# Mutating a minibinder against a bacterial polyketide cyclase

The target was a bacterial polyketide cyclase, or possibly one domain of it.

Target sequence: MENPIKVQTSIHAPVDTVWDAFNDPEAVKHWNSAAPDWHCPKASNDLSLGGRFNYTMAARDGSMEFDFTGTYTDIEEHKRIGYTLGDGRKVRLQFEQEGDHTLVTELFEAEQQNPRELQEGGWQAILDNFKKHVEAK

Its site combined a hydrophobic patch, formed by strand residues M57, F66 and F68 and helix residues L118, W123 and I126, with loops carrying polar residues such as D61, S63, Q113 and N114.

The starting binder was a helical protein of 74 residues: MKTAYERLKELVKAYKNQPGYQELQRFFARIVMAFMLGGDPDVLDRAIDRALERFPDDADAQATFRSFREALRQ

Here is the predicted structure of the unmutated complex.
């Protein structure tokens, strides 16, 4: 993975709770958006090596819908996930329990159209929404 | 070389105070998100077609939207 962008958050929950919420398609439909004008109406996830996830991203005004997909390349339960996006970019997550918190770190390869800072902000916003979802339970 | 993002950003700035400005801003926000998350090329291609139809007489808009189509094929 060359020159990745890093986003990170600390979640007040045990690692098994954080892991389950991250990977459960029903939970994904509630947290997987970067902004309130987007939502995730459909989700599927085969969490296994070579398995795929597919999360439908839709603008609430109906103007656009696309699939966010990945194929898993590395899984260690409650510790790490690696996958390749539909466009070939690599992503890696780390889950580290630190006391009563879980540190979630996400590293991803940048795409070439948007500025790196915009990509960092967008991926961080999704991760922040995930944190909010888990902590509201 | 300007990216498709840079070309669209410039186009949006040039549209300030013109009809269609808000619609162009929405297209900008939507296409940015889709590229960021590796969106389905067929869905993005259809969105680009709709944009081409919405601004048929604007050569700069046409060139900008076509650059997004080129970016999808990379």
């Amino acid at each position: 993975m060359e020159n990745p962008i890093k986003v990170q958050t600390s979640i007040h929950a045990p690692v098994d709770t954080v892991w389950d919420a991250f990977n459960d398609p029903e939970a994904v439909k509630h947290w997987n958006s970067a902004a309130p004008d987007w939502h995730c109406p459909k989700a599927s996830n085969d969490l296994s090596l070579g398995g795929r996830f597919n999360y439908t991203m839709a603008a609430r005004d109906g103007s656009m819908e696309f699939d966010f997909t990945g194929t898993y390349t590395d899984i260690e339960e409650h510790k790490r996930i690696g996958y390749t996006l539909g466009d070939g970019r690599k992503v890696r997550l780390q889950f580290e329990q630190e006391g009563d918190h879980t540190l979630v770190t996400e590293l991803f390869e940048a795409e070439q159209q948007n500025p790196r800072e915009l990509q960092e902000g967008g991926w961080q916003a999704i991760l922040d929404n995930f944190k909010k979802h888990v902590e509201a339970k | 070389m300007k990216t498709a993002y840079e070309r669209l950003k410039e186009l949006v700035k040039a549209y300030k105070n013109q009809p269609g400005y808000q619609e162009l801003q929405r297209f900008f926000a939507r296409i940015v998100m889709a590229f960021m998350l590796g969106g389905d090329p067929d869905v993005l291609d259809r969105a680009i077609d709709r944009a081409l139809e919405r601004f048929p007489d604007d050569a700069d808009a046409q060139a900008t939207f076509r650059s997004f189509r080129e970016a999808l094929r990379q």

Binder helix 2 supplied most of the interface, with M36 and L37 on the hydrophobic patch. Each variant was made from, and compared with, the best design so far, called the baseline. All structures and outcomes were computed by a structure prediction model, and none was tested experimentally.

## R26→F and D40→R

The variant combining R26→F and D40→R scored far below the baseline. Binder R26, in helix 2, had only grazed target D61, as had loop residue D40 with target D67. No reliable binding pose emerged, and such marginal contacts did not explain why.

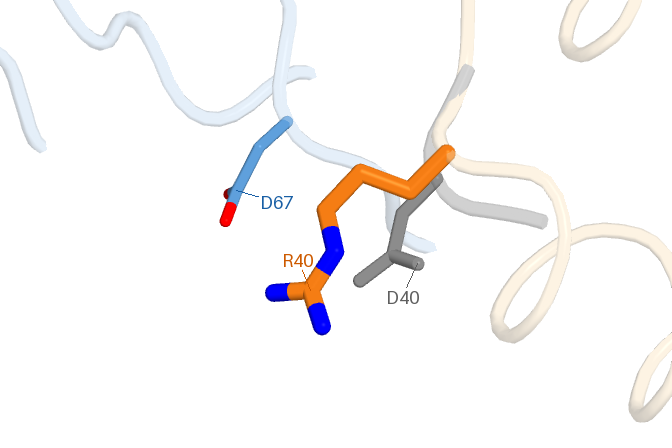
D40→R is overlaid on the earlier pose near target D67, with the old side chain gray, the new one orange and the target blue. In every panel, a dashed line is a polar contact in that particular model; a bond that most other predictions lack is treated as absent in the text.

## V43→T

V43→T, in helix 3, scored about level with the baseline. Threonine kept valine's packing against target F66, and also touched target D67 and hydrogen-bonded to its backbone. Binder M33 and L37 lost contact with target F66 and M57, respectively, which may have offset the gains.

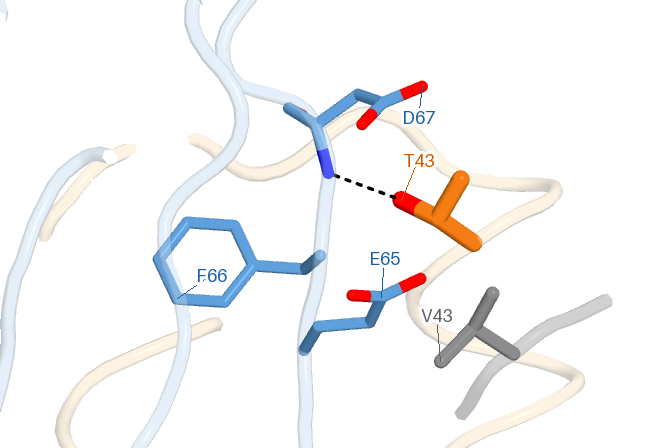
V43→T is shown with target E65, F66 and D67.

## M36→F and L37→F

Together, M36→F and L37→F scored far below the baseline. Binder M36 had lain along target L118, Q119 and G122, and L37 among target M57, F66, F68, W123 and I126. The variant could not be placed with confidence. Two adjacent rings may have been too bulky, though this variant did not separate their effects.

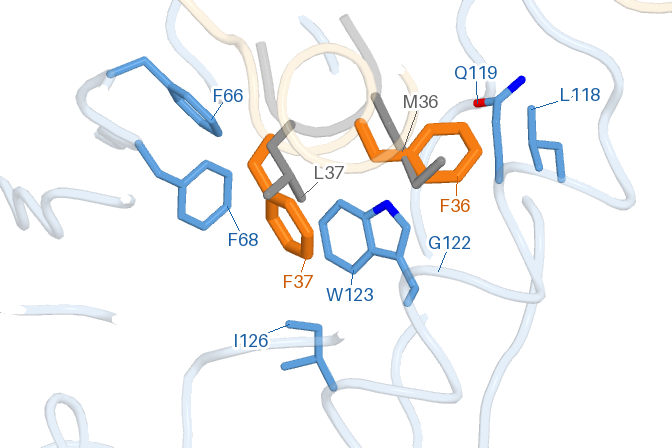
M36→F and L37→F appear with target F66, F68, L118 and W123.

## Y5→L

With Y5→L in helix 1, the design scored far below the baseline. Tyrosine had rested against target N114, P115 and L118, whereas the leucine variant had no dependable pose. A shorter, branched side chain probably could not cover this junction of loop and helix.

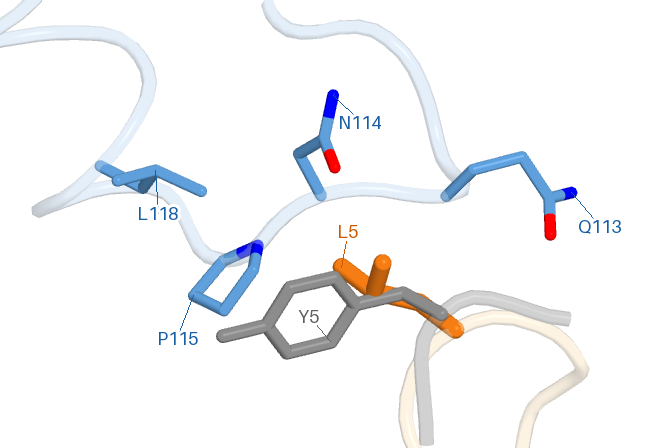
Y5→L is overlaid on the earlier pose beside target N114, P115 and L118.

## A34→Q

The helix 2 mutation A34→Q scored below the baseline. Binder A34 had set its methyl group against target F66, and with glutamine the pose became uncertain. There may have been too little room for a long polar side chain.

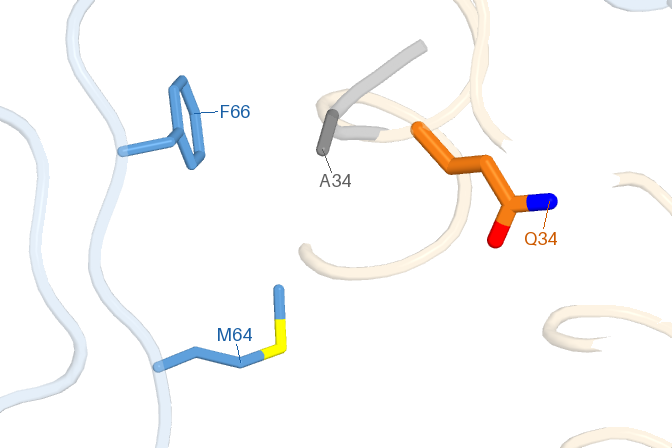
Binder A34→Q is shown beside target M64 and F66.

## V43→F

V43→F scored roughly the same as the baseline. The ring retained the contact with target F66 and reached target E65, while binder L37 lost target M57. Since threonine had also been tolerated, position 43 appeared fairly indifferent to size and polarity.

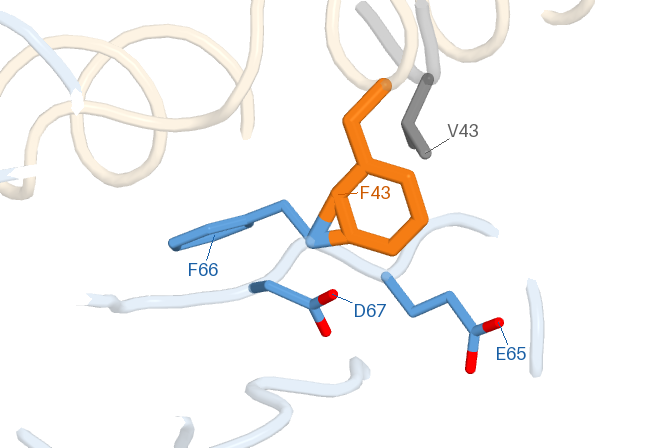
Target E65, F66 and D67 are drawn around V43→F.

## L37→F

On its own, L37→F scored above the baseline and was carried forward. Phenylalanine touched the same target residues as leucine: M57, F66, F68, W123 and I126. Its larger, flat side chain plausibly filled this aromatic pocket more completely. The earlier double mutation had therefore probably suffered from M36→F, alone or in combination.

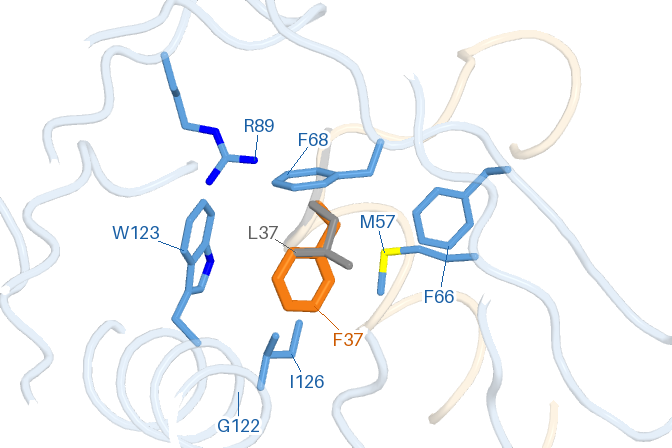
L37→F is shown among target M57, F66, F68, W123 and I126.

## A34→L and F37→V

Pairing A34→L with F37→V gave a variant that scored far below the baseline. Its placement on the target was unresolved. Leucine may have crowded target F66, where alanine had fitted, and valine may have underfilled the aromatic pocket, but neither effect was isolated.

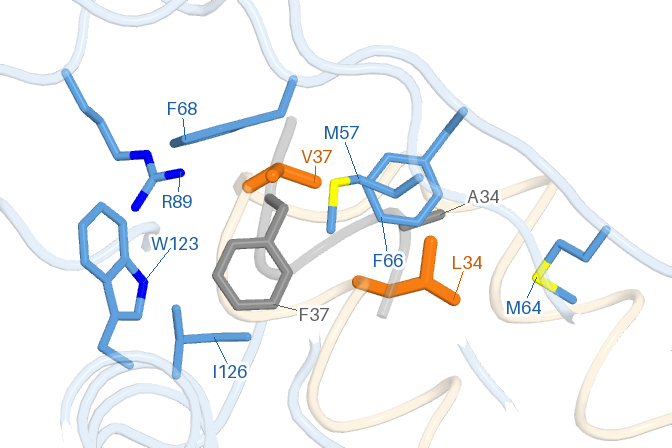
Binder A34→L and F37→V appear with target M64, F66, F68 and W123.

## M36→Q

M36→Q scored below the baseline. The binder's backbone hydrogen bond to target R89 survived, but of methionine's packing partners, target L118, Q119, G122 and W123, only Q119 remained. Glutamine has a similar length, so its polar amide was the likely mismatch with this largely nonpolar surface.

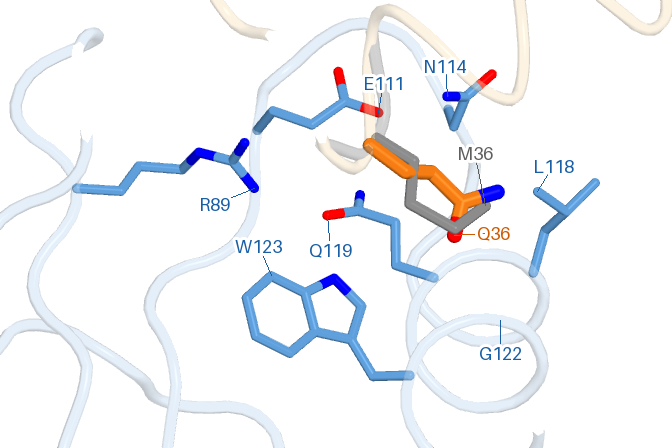
M36→Q is shown with target R89, L118, Q119 and W123.

## Y5→N and M36→I

The variant with Y5→N and M36→I scored below the baseline. Binder N5 hydrogen-bonded to target N114 and kept P115, but lost L118. Binder I36 still met target L118 and Q119, but no longer G122 or W123. Both shorter side chains gave up some packing, and either could have been responsible.

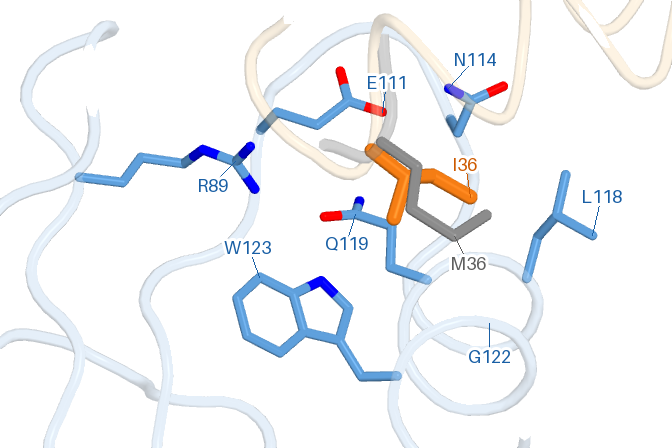
Target L118, Q119, G122 and W123 are drawn around M36→I.

## M1→G and A4→E

M1→G with A4→E scored above the baseline, and both were kept. Binder position 1 had no stable target contact before or after. In helix 1, E4 packed against target Q113, which alanine had only brushed. Binder Y5 gained a hydrogen bond between its backbone and that of Q113, binder F35 reached target N114, and binder R54 formed a salt bridge with target D61. Glutamate's reach may have helped, but its contribution was not isolated.

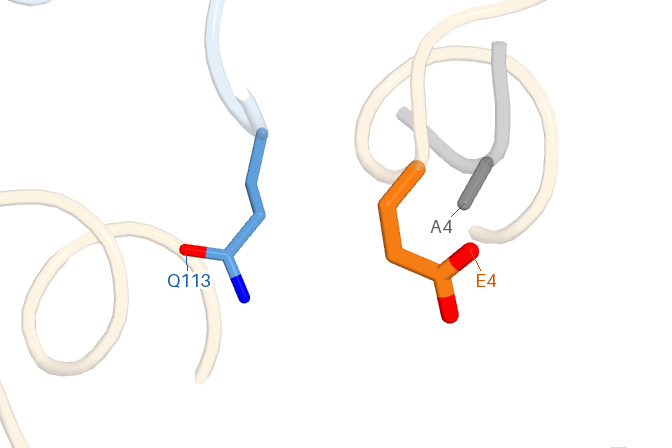
A4→E is shown beside target Q113.

## M36→Q with G1 and E4 in place

Repeated on the updated design, M36→Q scored far below the baseline. Glutamine again preserved the contacts with target R89 and Q119 while losing L118, G122 and W123. Binder F35 also parted from target N114. The repeat strengthened the inference that this position needed nonpolar packing.

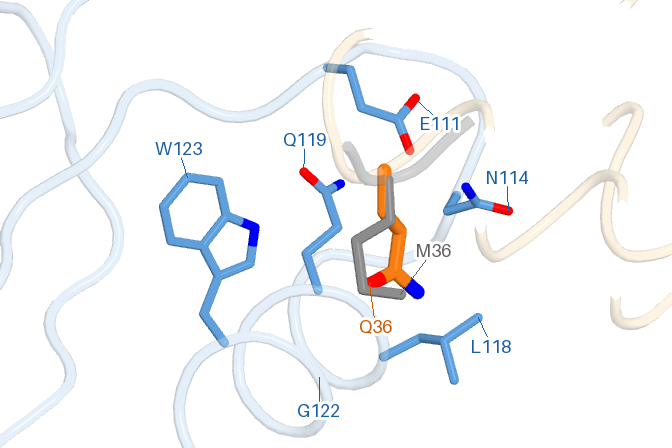
M36→Q appears with target N114, L118, Q119 and W123.

## F37→L

The reversion F37→L scored far below the baseline. Leucine touched the same pocket residues, yet binder E4, Y5 and F35 lost their recently gained contacts with target Q113 and N114. Filling the pocket may thus have influenced how the rest of the binder sat.

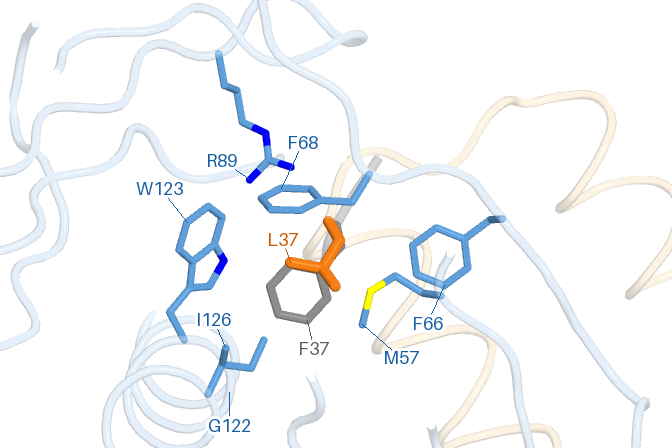
F37→L is shown among target M57, F66, F68, W123 and I126.

## Y5→F

Y5→F scored far below the baseline. Without its hydroxyl, the ring shifted from target P115 and L118 to Q113 and N114, and the backbone hydrogen bond to Q113 disappeared. Binder V32 also lost target L118. The hydroxyl may have helped orient the ring, although no hydrogen bond from it to the target was seen.

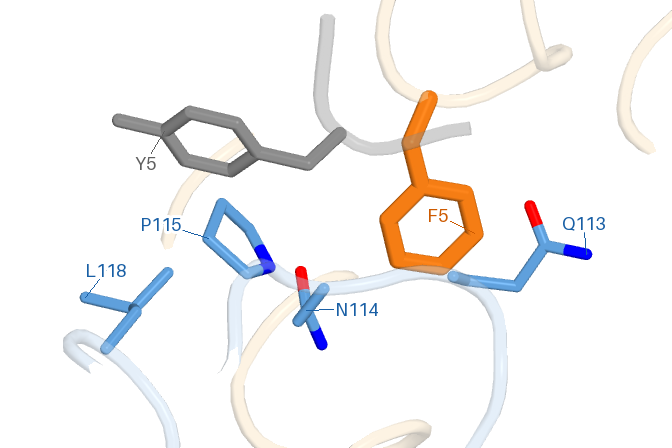
Target Q113, N114, P115 and L118 are drawn around Y5→F.

## A34→G and G39→A

Combined, A34→G and G39→A scored above the baseline and were carried forward. Binder G34 only skimmed target M64 and F66, while A39, in the following loop, packed against F66 as glycine had not. Binder F37 also reached target A34, though binder E4 and Y5 lost their contacts with target Q113. Relocating a methyl group may have let helix 2 settle better, but neither mutation was tested alone.

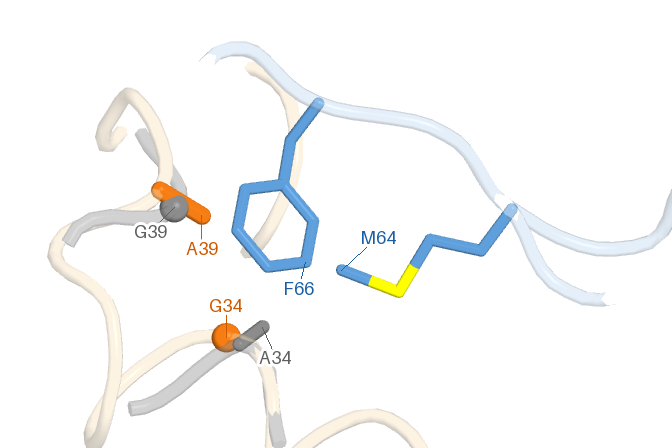
Binder A34→G and G39→A are shown with target M64 and F66.

## V32→G

In helix 2, V32→G scored below the baseline. The backbone hydrogen bond to target N114 persisted, but valine's packing against target L118 was gone. Losing that nonpolar contact probably mattered, and another glycine may also have loosened the helix.

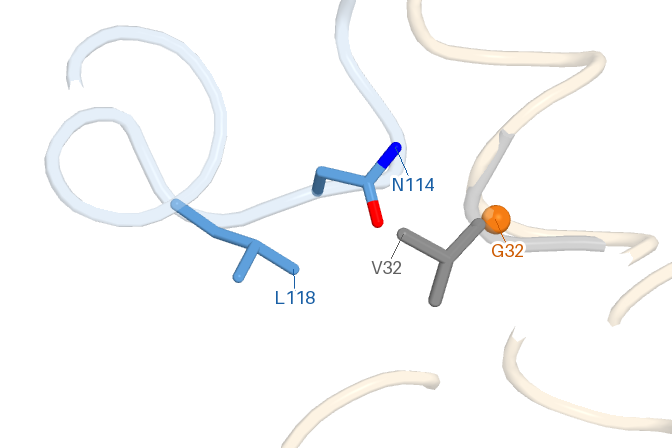
V32→G appears beside target N114 and L118.

## M33→F and F35→A

The helix 2 pair M33→F and F35→A scored below the baseline. Binder F33 kept methionine's contacts with target A34 and W38 and added target A35. The binder's own A35 still touched target Q113. With no partner lost, the contacts left the decline unexplained.

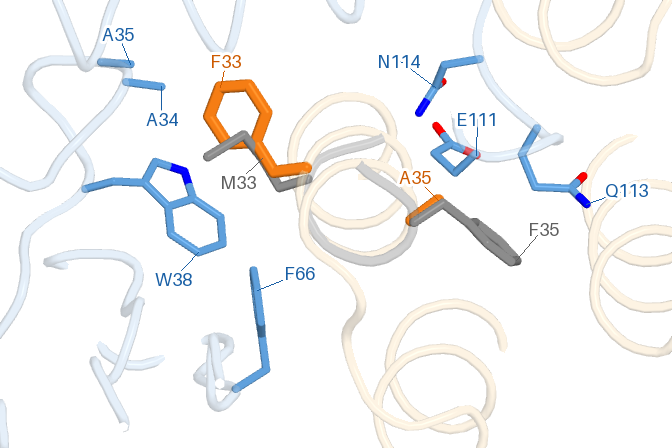
Binder M33→F and F35→A are shown with target A34, A35, W38 and Q113.

## F35→M and F37→T

With F35→M and F37→T, the variant scored far below the baseline. No trustworthy pose was obtained. Binder F35 had rested on target Q113, and F37 in the aromatic pocket. Small, polar threonine seemed a poor match for that pocket, although F35→M could have contributed.

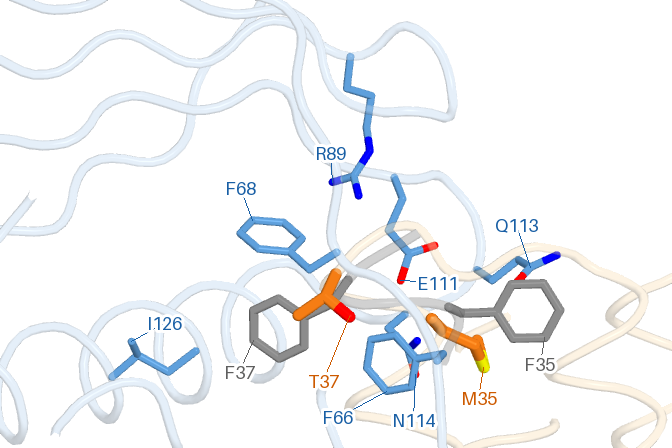
F35→M and F37→T appear with target F66, F68, Q113 and I126.

## R30→H

R30→H, in helix 2, scored above the baseline and was kept. Like arginine, histidine hydrogen-bonded to target S63 and packed against S63 and M64. Binder R26 gained a salt bridge with target D61, while binder V43 lost target M64. The more compact histidine may have made room for R26 to pair with the acidic residue.

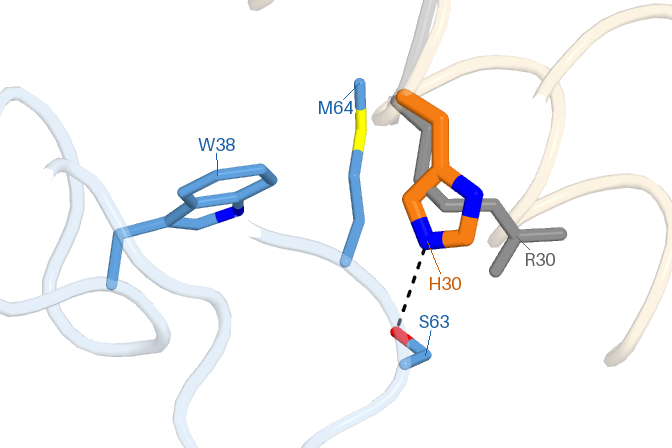
R30→H is shown with target W38, S63 and M64.

## The final design

The best design carried M1→G, A4→E, R30→H, A34→G, L37→F and G39→A. It scored far above the starting binder, and its interface was predicted with confidence.

Final sequence: GKTEYERLKELVKAYKNQPGYQELQRFFAHIVMGFMFGADPDVLDRAIDRALERFPDDADAQATFRSFREALRQ

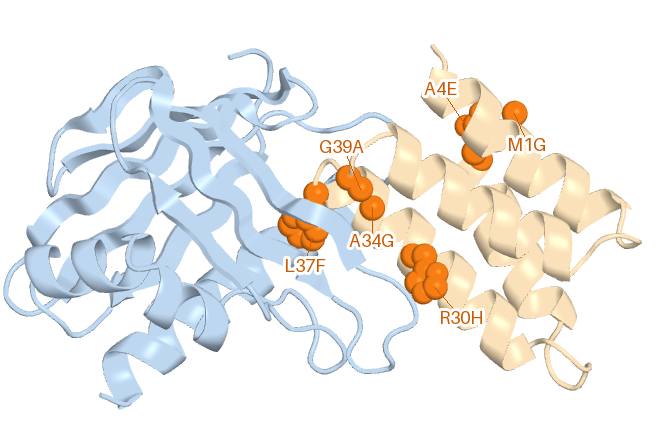
The whole complex is shown with the target pale blue, the binder pale orange and side chains that differ from the start as orange spheres.

## What this target wants from a binder

The predictions favored a hydrophobic center on binder helix 2. Phenylalanine at 37 did best in the pocket formed by target M57, F66, F68, W123 and I126, and flexible, nonpolar methionine at 36 did best against target L118, Q119 and W123. Binder V32 and Y5 both covered target L118, with Y5 also resting on target P115. The backbones of binder M36 and V32 hydrogen-bonded to target R89 and N114, respectively.

Around that center, the predictions favored keeping binder M33 and F35, placing the small pair G34 and A39 beside target F66, and presenting H30 to target S63 and R26 to target D61. Binder G1 and E4 helped as a pair, though neither held a steady target contact in the final model. Position 43 tolerated both threonine and phenylalanine.

The predictions argued against a smaller residue at binder position 37, glutamine at 34 or 36, glycine at 32, and every replacement tried for Y5, even phenylalanine. Variants with a branched or aromatic residue at 36 also scored below their baselines, though each carried a second mutation.